The target was a DUF721 domain-containing protein from unclassified Candidatus Peregrinibacteria, possibly a single domain of it: MPFVPLSTLIPKTAAKYALKETLEASWVVYQCTQILNTDFPQLASSLQVSRYKNKILTIQTQTACVAQEIKLNQANFAKALKQKGIIVNKISLKIGSK

The starting binder was a 119-residue nanobody, numbered sequentially along its chain: QVQLVESGGGLVQAGGSLRLSCAASGSISRINIMGWYRQAPGKQRELVAAIILDILEKYADSVKGRFTISRDNAKNTVYLQMNSLKPGDTAVYYCNLFEFLDGGTKNYWGQGTQVTVSS

Predicted starting complex, target first:
């Protein structure tokens, strides 16, 4: 899992910022997943949105074919995310089993 | 296996209020998102509001200031307080639960509850 677990707390100030980052990353993963389910339903079962950090969105795909389909559509996908206030500078595609 | 049970929909006059509830039965992960989507006839389903744990709230622009999402973690229940309702809020409202698990994510939907706002 790409998220920092809540139970790995350090000083209260650092824990507060780590929690905020984790919640915002969770929100991005959620929104990305819902957009993929809506706009690319034929691909949704063959991929997993796994991480969002430093404006890099990581998607794991079962095959290179699925990865290529996301790559061909990544401008439209990034536009849909931007309309929801989510900025993605790069989509990192990882091919392999979940 | 998680099941979602929605309640609170109905018919209300414009300017009125309704409160939707959605209870999740079963064991759910520590990190999860609960929320509400709506779908009017001939339109795509759209996010209304979501809450991450019981901490971070997100709202569609069209409902900000009128709708409030809240959550009771002890009951695994999410609420949507809908005030100052408008005819444009008429839709089927669906509860959504999204879980972060060790091996991936899971996405659950309720059956939907009708909200009708008369002018």
């Amino acid at each position: 899992m790409p998220f920092v677990p809540l139970s790995t707390l350090i000083p209260k100030t650092a824990a507060k910022y780590a929690l905020k980052e984790t919640l915002e990353a969770s929100w991005v993963v959620y929104q990305c997943t819902q957009i993929l389910n809506t706009d690319f339903p034929q691909l949704a079962s063959s991929l997993q949105v796994s991480r969002y950090k430093n404006k890099i969105l990581t998607i794991q795909t079962q095959t290179a074919c699925v990865a290529q389909e996301i790559k061909l559509n990544q401008a439209n996908f990034a536009k849909a995310l931007k309309q929801k206030g989510i900025i993605v500078n790069k989509i990192s595609l990882k091919i392999g089993s979940k | 296996q998680v099941q979602l049970v929605e309640s609170g929909g109905g018919l209300v006059q414009a300017g009125g209020s309704l409160r939707l509830s959605c209870a999740a039965s079963g064991s759910i992960s520590r990190i999860n998102i609960m929320g509400w989507y709506r779908q009017a006839p001939g339109k795509q389903r759209e996010l209304v509001a979501a809450i991450i744990l019981d901490i971070l709230e997100k709202y569609a622009d069209s409902v900000k200031g009128r709708f409030t999402i809240s959550r009771d973690n002890a009951k695994n229940t999410v609420y949507l307080q809908m005030n100052s309702l408008k005819p444009g809020d008429t839709a089927v409202y669906y509860c959504n639960l999204f879980e972060f698990l060790d091996g991936g994510t899971k996405n659950y939907w309720g059956q939907g509850t009708q909200v009708t706002v008369s002018s």

The site was largely helical, running from about Leu19 to Asn37 of the target. The binder's CDR2 lay against target Leu23 and Trp27, its CDR3 reached Ser26, Val29, Tyr30, Thr33 and Gln34, and CDR1 and the framework helped surround the two aromatics. All structures and binding outcomes here were computed, not measured. Each variant was built on the best design so far, the incumbent.

The first variant combined I52F and K58R in CDR2 with N107Q in CDR3. Ile52 had touched target Leu23 and Trp27, Lys58 had lain against Trp27 and formed a salt bridge to Glu24, and Asn107 had hydrogen-bonded to Gln34. This binder was predicted to bind more weakly than the incumbent. Gln107 kept the hydrogen bond, but Arg58 lost the salt bridge and Phe52 traded Trp27 for Ser26. Binder Leu53 and Ile55 also left Leu23, and Asn96 no longer nestled against Tyr30. No single mutation could be blamed.

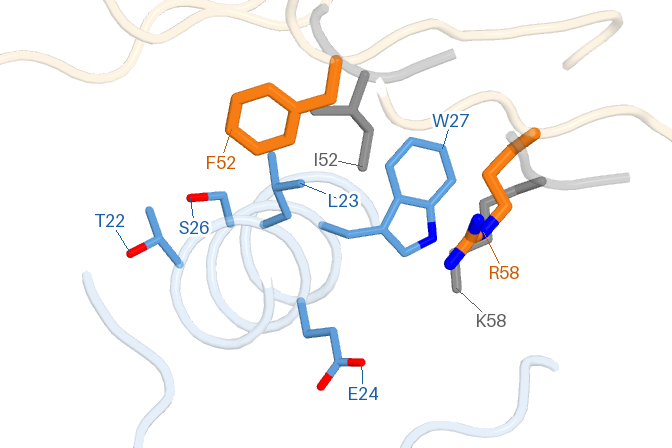
I52F and K58R near target Leu23, Glu24, Ser26 and Trp27, with old side chains gray, new ones orange and target residues blue. Here and below, any dashes link polar atoms that lie close in one sampled model; the description keeps to bonds found in a majority of the models.

K58R was next paired with R30S in CDR1 and D54G in CDR2, at positions that had no steady target contact. Together they increased the predicted affinity, and this variant became the incumbent. Ser30 and Gly54 made no steady contact either, Arg58 kept Trp27 without the Glu24 salt bridge, and Ile55 left Leu23. The salt bridge was apparently dispensable, but the contacts did not explain the gain.

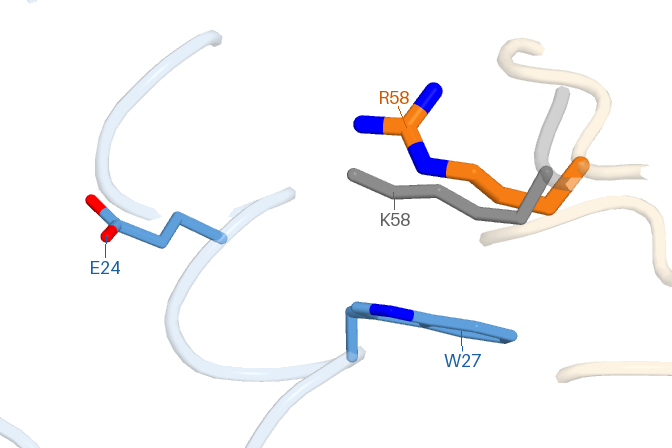
K58R beside target Glu24 and Trp27.

L56E replaced a CDR2 leucine that rested on target Leu23. In the prediction it hindered binding severely. The binder could no longer be placed reliably, probably because a carboxylate is a poor partner for a hydrophobic side chain.

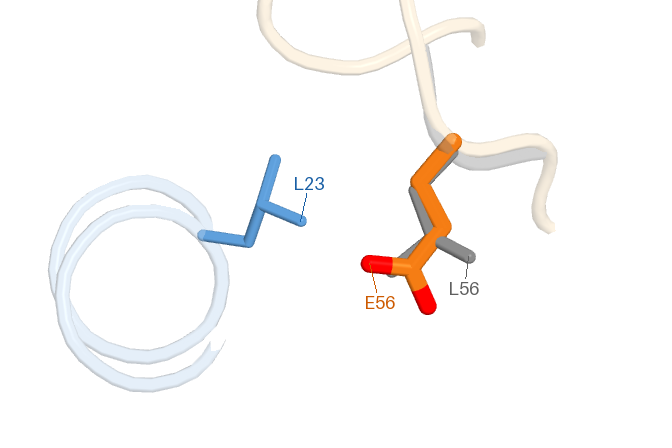
L56E by target Leu23, overlaid on the incumbent's pose.

L56I, R58S and F98V came together, changing the residues that met target Leu23, Trp27 and, for CDR3 Phe98, Val29, Tyr30 and Thr33. They were expected to make the binder far less potent at binding. No dependable complex emerged. Two side chains had shrunk and one had changed its branching, and any of these could have spoiled the fit.

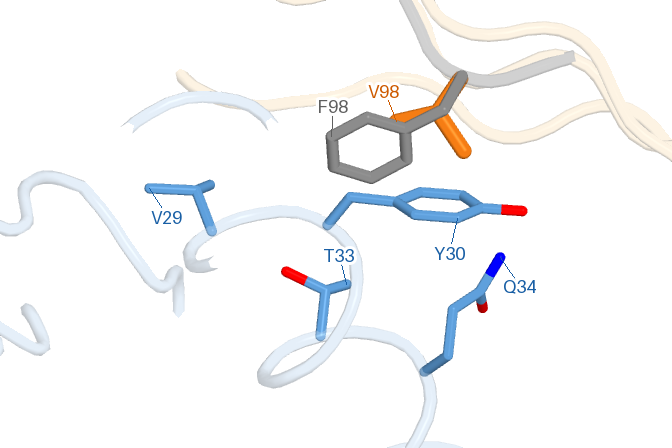
F98V with target Val29, Tyr30, Thr33 and Gln34, overlaid on the incumbent's pose.

I52F was then tried alone, replacing the isoleucine that spanned target Leu23 and Trp27. This binder was predicted to bind more weakly. Phe52 again kept Leu23 but exchanged Trp27 for Ser26, and neighbouring Leu53 again lost Leu23. The ring seemed too bulky to sit there without disturbing the loop.

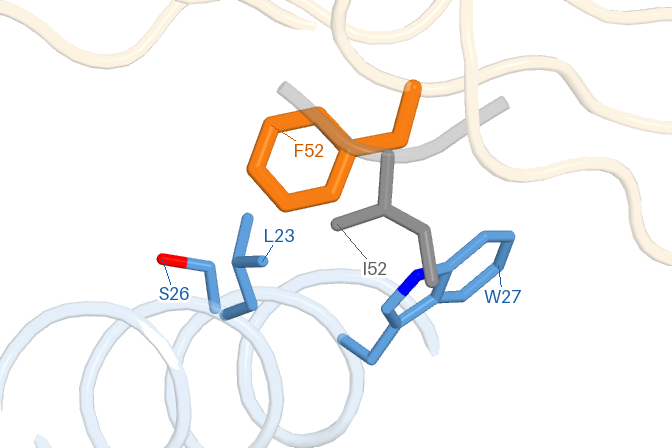
I52F among target Leu23, Ser26 and Trp27.

R58Y substituted an aromatic ring for the arginine lying against target Trp27. The computed affinity fell sharply, and the binding mode became uncertain. Lysine and arginine both offer an indole a flexible chain ending in a positive charge, which tyrosine presumably could not imitate.

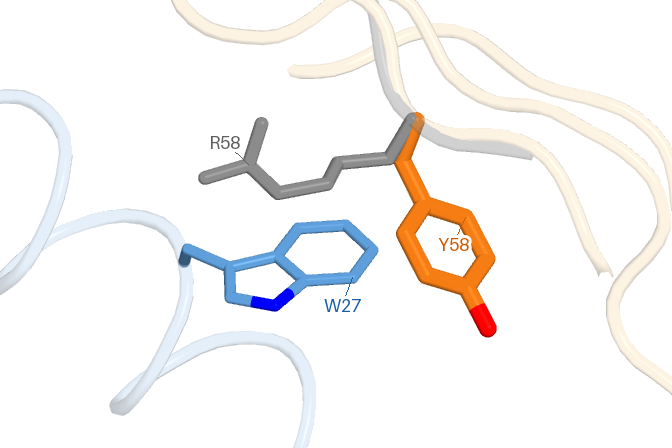
R58Y beside target Trp27, overlaid on the incumbent's pose.

F98M changed the CDR3 ring that covered target Val29, Tyr30 and Thr33. It hindered predicted binding greatly. Met98 still reached Tyr30 and Thr33, but it lost Val29 and the binder shifted. A flexible chain probably braced this patch less well than a flat ring.

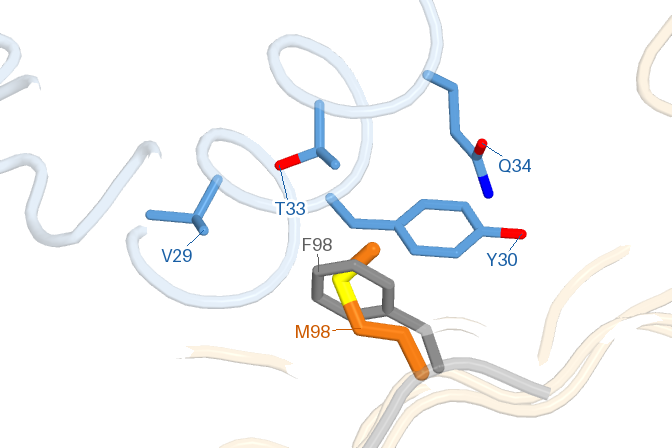
F98M near target Val29, Tyr30, Thr33 and Gln34.

Another variant combined I33F, A50Y and R58Y. CDR1 Ile33 had touched target Ser26 and Tyr30, while CDR2 Ala50 and Arg58 both met Trp27. The result was a binder modelled as far less potent, with no trustworthy placement. The added rings may have crowded the target's aromatics, although R58Y alone had been enough for such a loss.

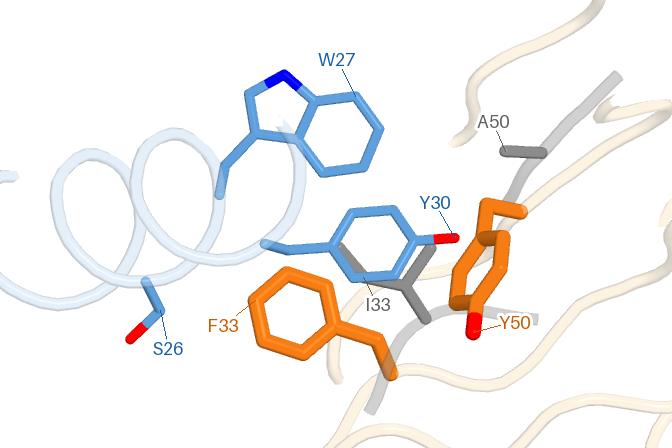
I33F and A50Y around target Ser26, Trp27 and Tyr30.

F98I put a branched aliphatic residue in place of the ring over target Val29, Tyr30 and Thr33. This binder was predicted to bind much more weakly. It found no well-defined position, suggesting that hydrophobicity alone was insufficient here.

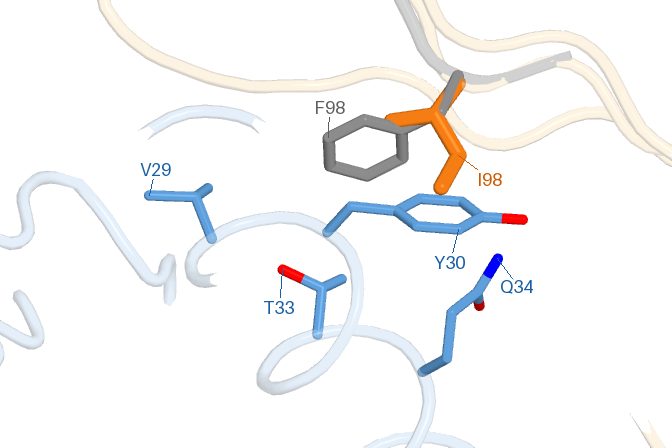
F98I with target Val29, Tyr30, Thr33 and Gln34, overlaid on the incumbent's pose.

N96F replaced the CDR3 asparagine that hydrogen-bonded to target Tyr30 and Gln34. The change greatly decreased the predicted affinity and left the complex unresolved. Phenylalanine cannot make those bonds, and it was probably too large as well.

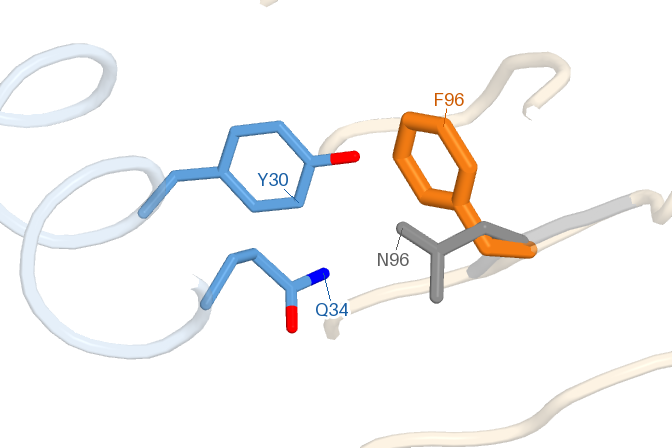
N96F by target Tyr30 and Gln34, overlaid on the incumbent's pose.

F98W enlarged the aromatic facing target Val29, Tyr30 and Thr33. By the calculation, it hindered binding badly. No reliable arrangement was found, so aromatic character was evidently not sufficient either, and the indole may have exceeded the space available.

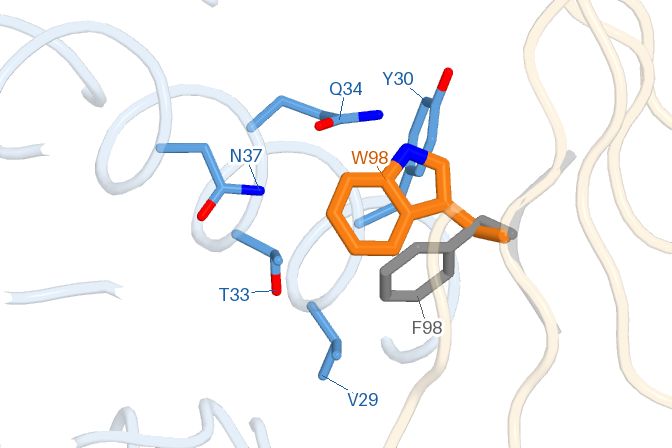
F98W with target Val29, Tyr30, Thr33, Gln34 and Asn37, overlaid on the incumbent's pose.

I33L moved the branch point of the CDR1 side chain touching target Ser26 and Tyr30. It was expected to render the binder less potent. Leu33 kept both partners and even reached Trp27, so the contacts did not explain the decline. Perhaps isoleucine's shape simply fitted better.

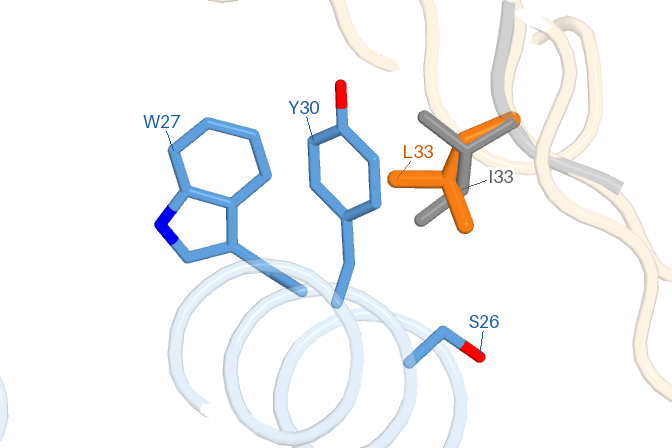
I33L among target Ser26, Trp27 and Tyr30.

N96Y offered a phenol in place of the amide bonded to target Tyr30 and Gln34. This binder was predicted to bind far more weakly, and its placement was uncertain. Tyrosine can hydrogen-bond, but its hydroxyl probably lay too far out, on too bulky a ring, to stand in for asparagine.

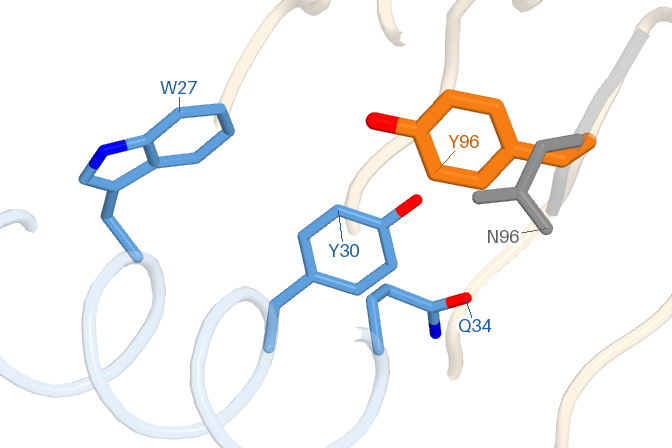
N96Y near target Trp27, Tyr30 and Gln34.

L56T shortened the leucine resting on target Leu23 and gave it a hydroxyl. The modelled affinity dropped steeply, with no convincing complex. Since a neutral polar residue fared as poorly as glutamate, the loss of leucine's nonpolar surface seemed the common cause.

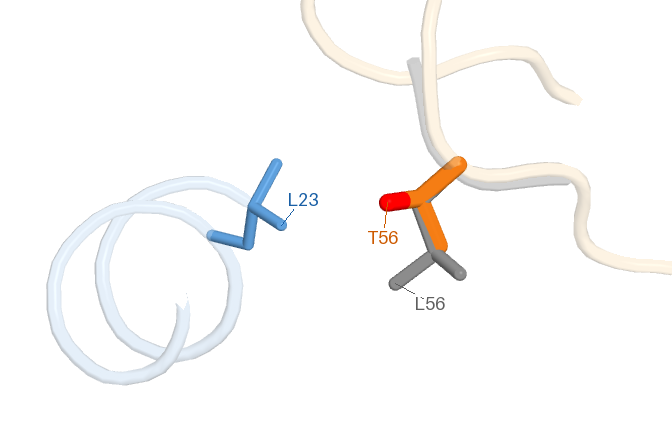
L56T by target Leu23, overlaid on the incumbent's pose.

F98L exchanged the ring over target Val29, Tyr30 and Thr33 for a smaller side chain that branches at the same carbon. It hindered predicted binding severely. The binder again had no dependable position, and the substitutions at 98 together pointed to a need for phenylalanine's particular size and flatness.

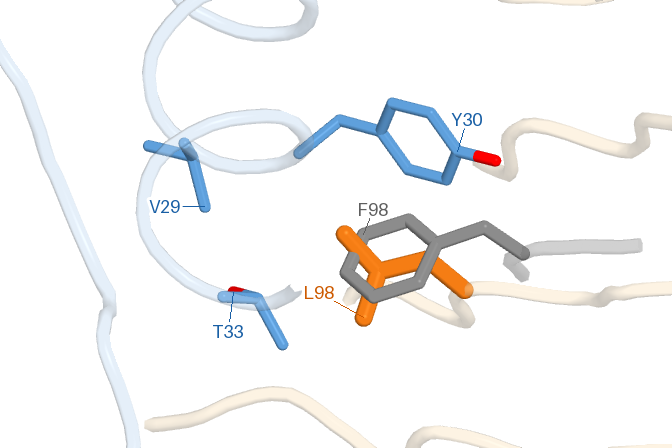
F98L near target Val29, Tyr30 and Thr33.

S30N, R58G and F100R were made together. Ser30 had no steady partner, Arg58 lay against target Trp27, and CDR3 Phe100 touched Ser26 and Val29. The combination was expected to leave the binder far less potent. Its placement became unreliable. Stripping the side chain from 58 or putting a charge beside Val29 could each have done this, but the effects were not separable.

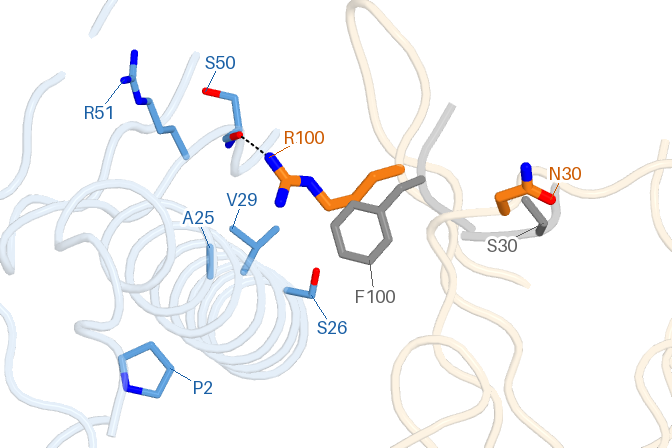
F100R and S30N with target Pro2, Ala25, Ser26, Val29, Ser50 and Arg51.

N96T put a small hydroxyl-bearing residue where asparagine bonded to target Tyr30 and Gln34. This binder was predicted to bind more weakly. Thr96 only grazed Tyr30 and made neither hydrogen bond. The loss was milder than with the aromatics, suggesting that threonine fitted the space but lacked the amide's reach.

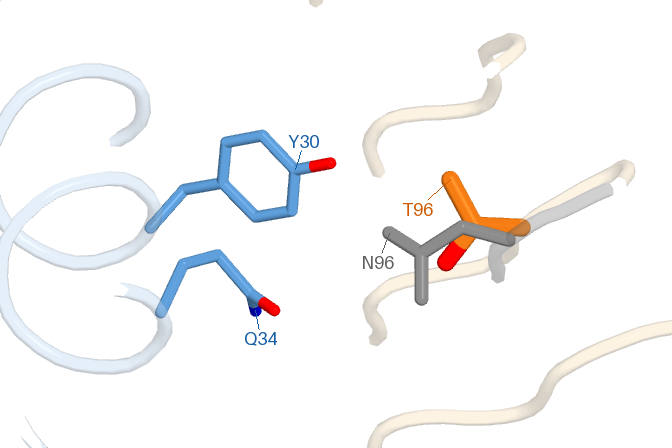
N96T beside target Tyr30 and Gln34.

I31L altered a CDR1 residue that only brushed target Met1 and Pro2. The change increased the predicted affinity, and this variant became the incumbent. Leu31 had no steady target contact, but binder Ile55 regained Leu23. The benefit may have been indirect, through a small adjustment in how the loops sat.

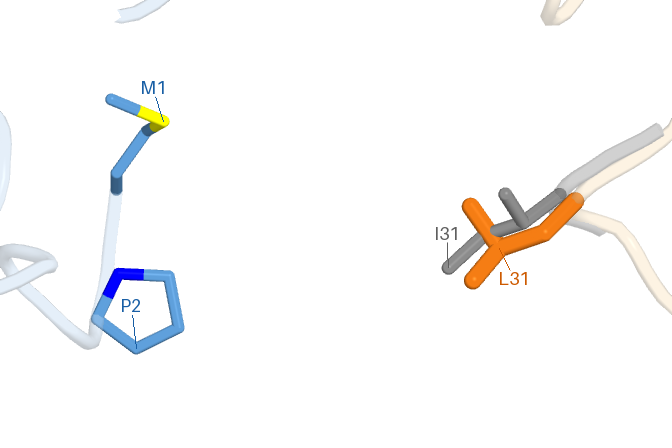
I31L near target Met1 and Pro2.

That variant was the best overall, carrying R30S, I31L, D54G and K58R: QVQLVESGGGLVQAGGSLRLSCAASGSISSLNIMGWYRQAPGKQRELVAAIILGILERYADSVKGRFTISRDNAKNTVYLQMNSLKPGDTAVYYCNLFEFLDGGTKNYWGQGTQVTVSS

It was predicted to bind far better than the starting design, although its modelled interface was only moderately confident.

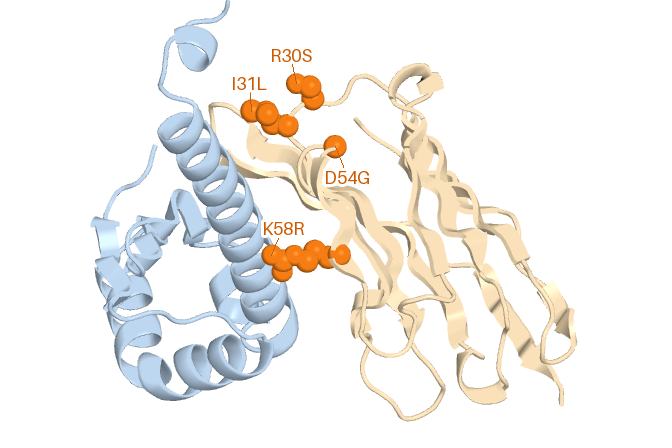
The final complex, with the target pale blue, the binder pale orange and side chains that differ from the start as orange spheres.

The predictions favored a binder that closely fitted one helical face. Target Leu23 called for aliphatic cover from binder Ile52, Leu53, Ile55 and especially Leu56. Target Trp27 was met by Leu47, Ala50, Ile52 and a long cationic residue at 58, with no need for a salt bridge to Glu24. Around target Tyr30, the favored set was Ile33, phenylalanine specifically at 98, and asparagine at 96, whose amide also bonded to Gln34. Binder Tyr37 and Asn107 supplied hydrogen bonds to Tyr30 and Gln34 respectively, and Phe100 covered Ser26 and Val29, though none of these was tested alone. The predictions disfavored polar residues at 56, new aromatic rings at 52, 58 or 96, and even conservative swaps at 33 or 98. Gains came from variants that left this core nearly intact and mostly changed loop positions at its edge.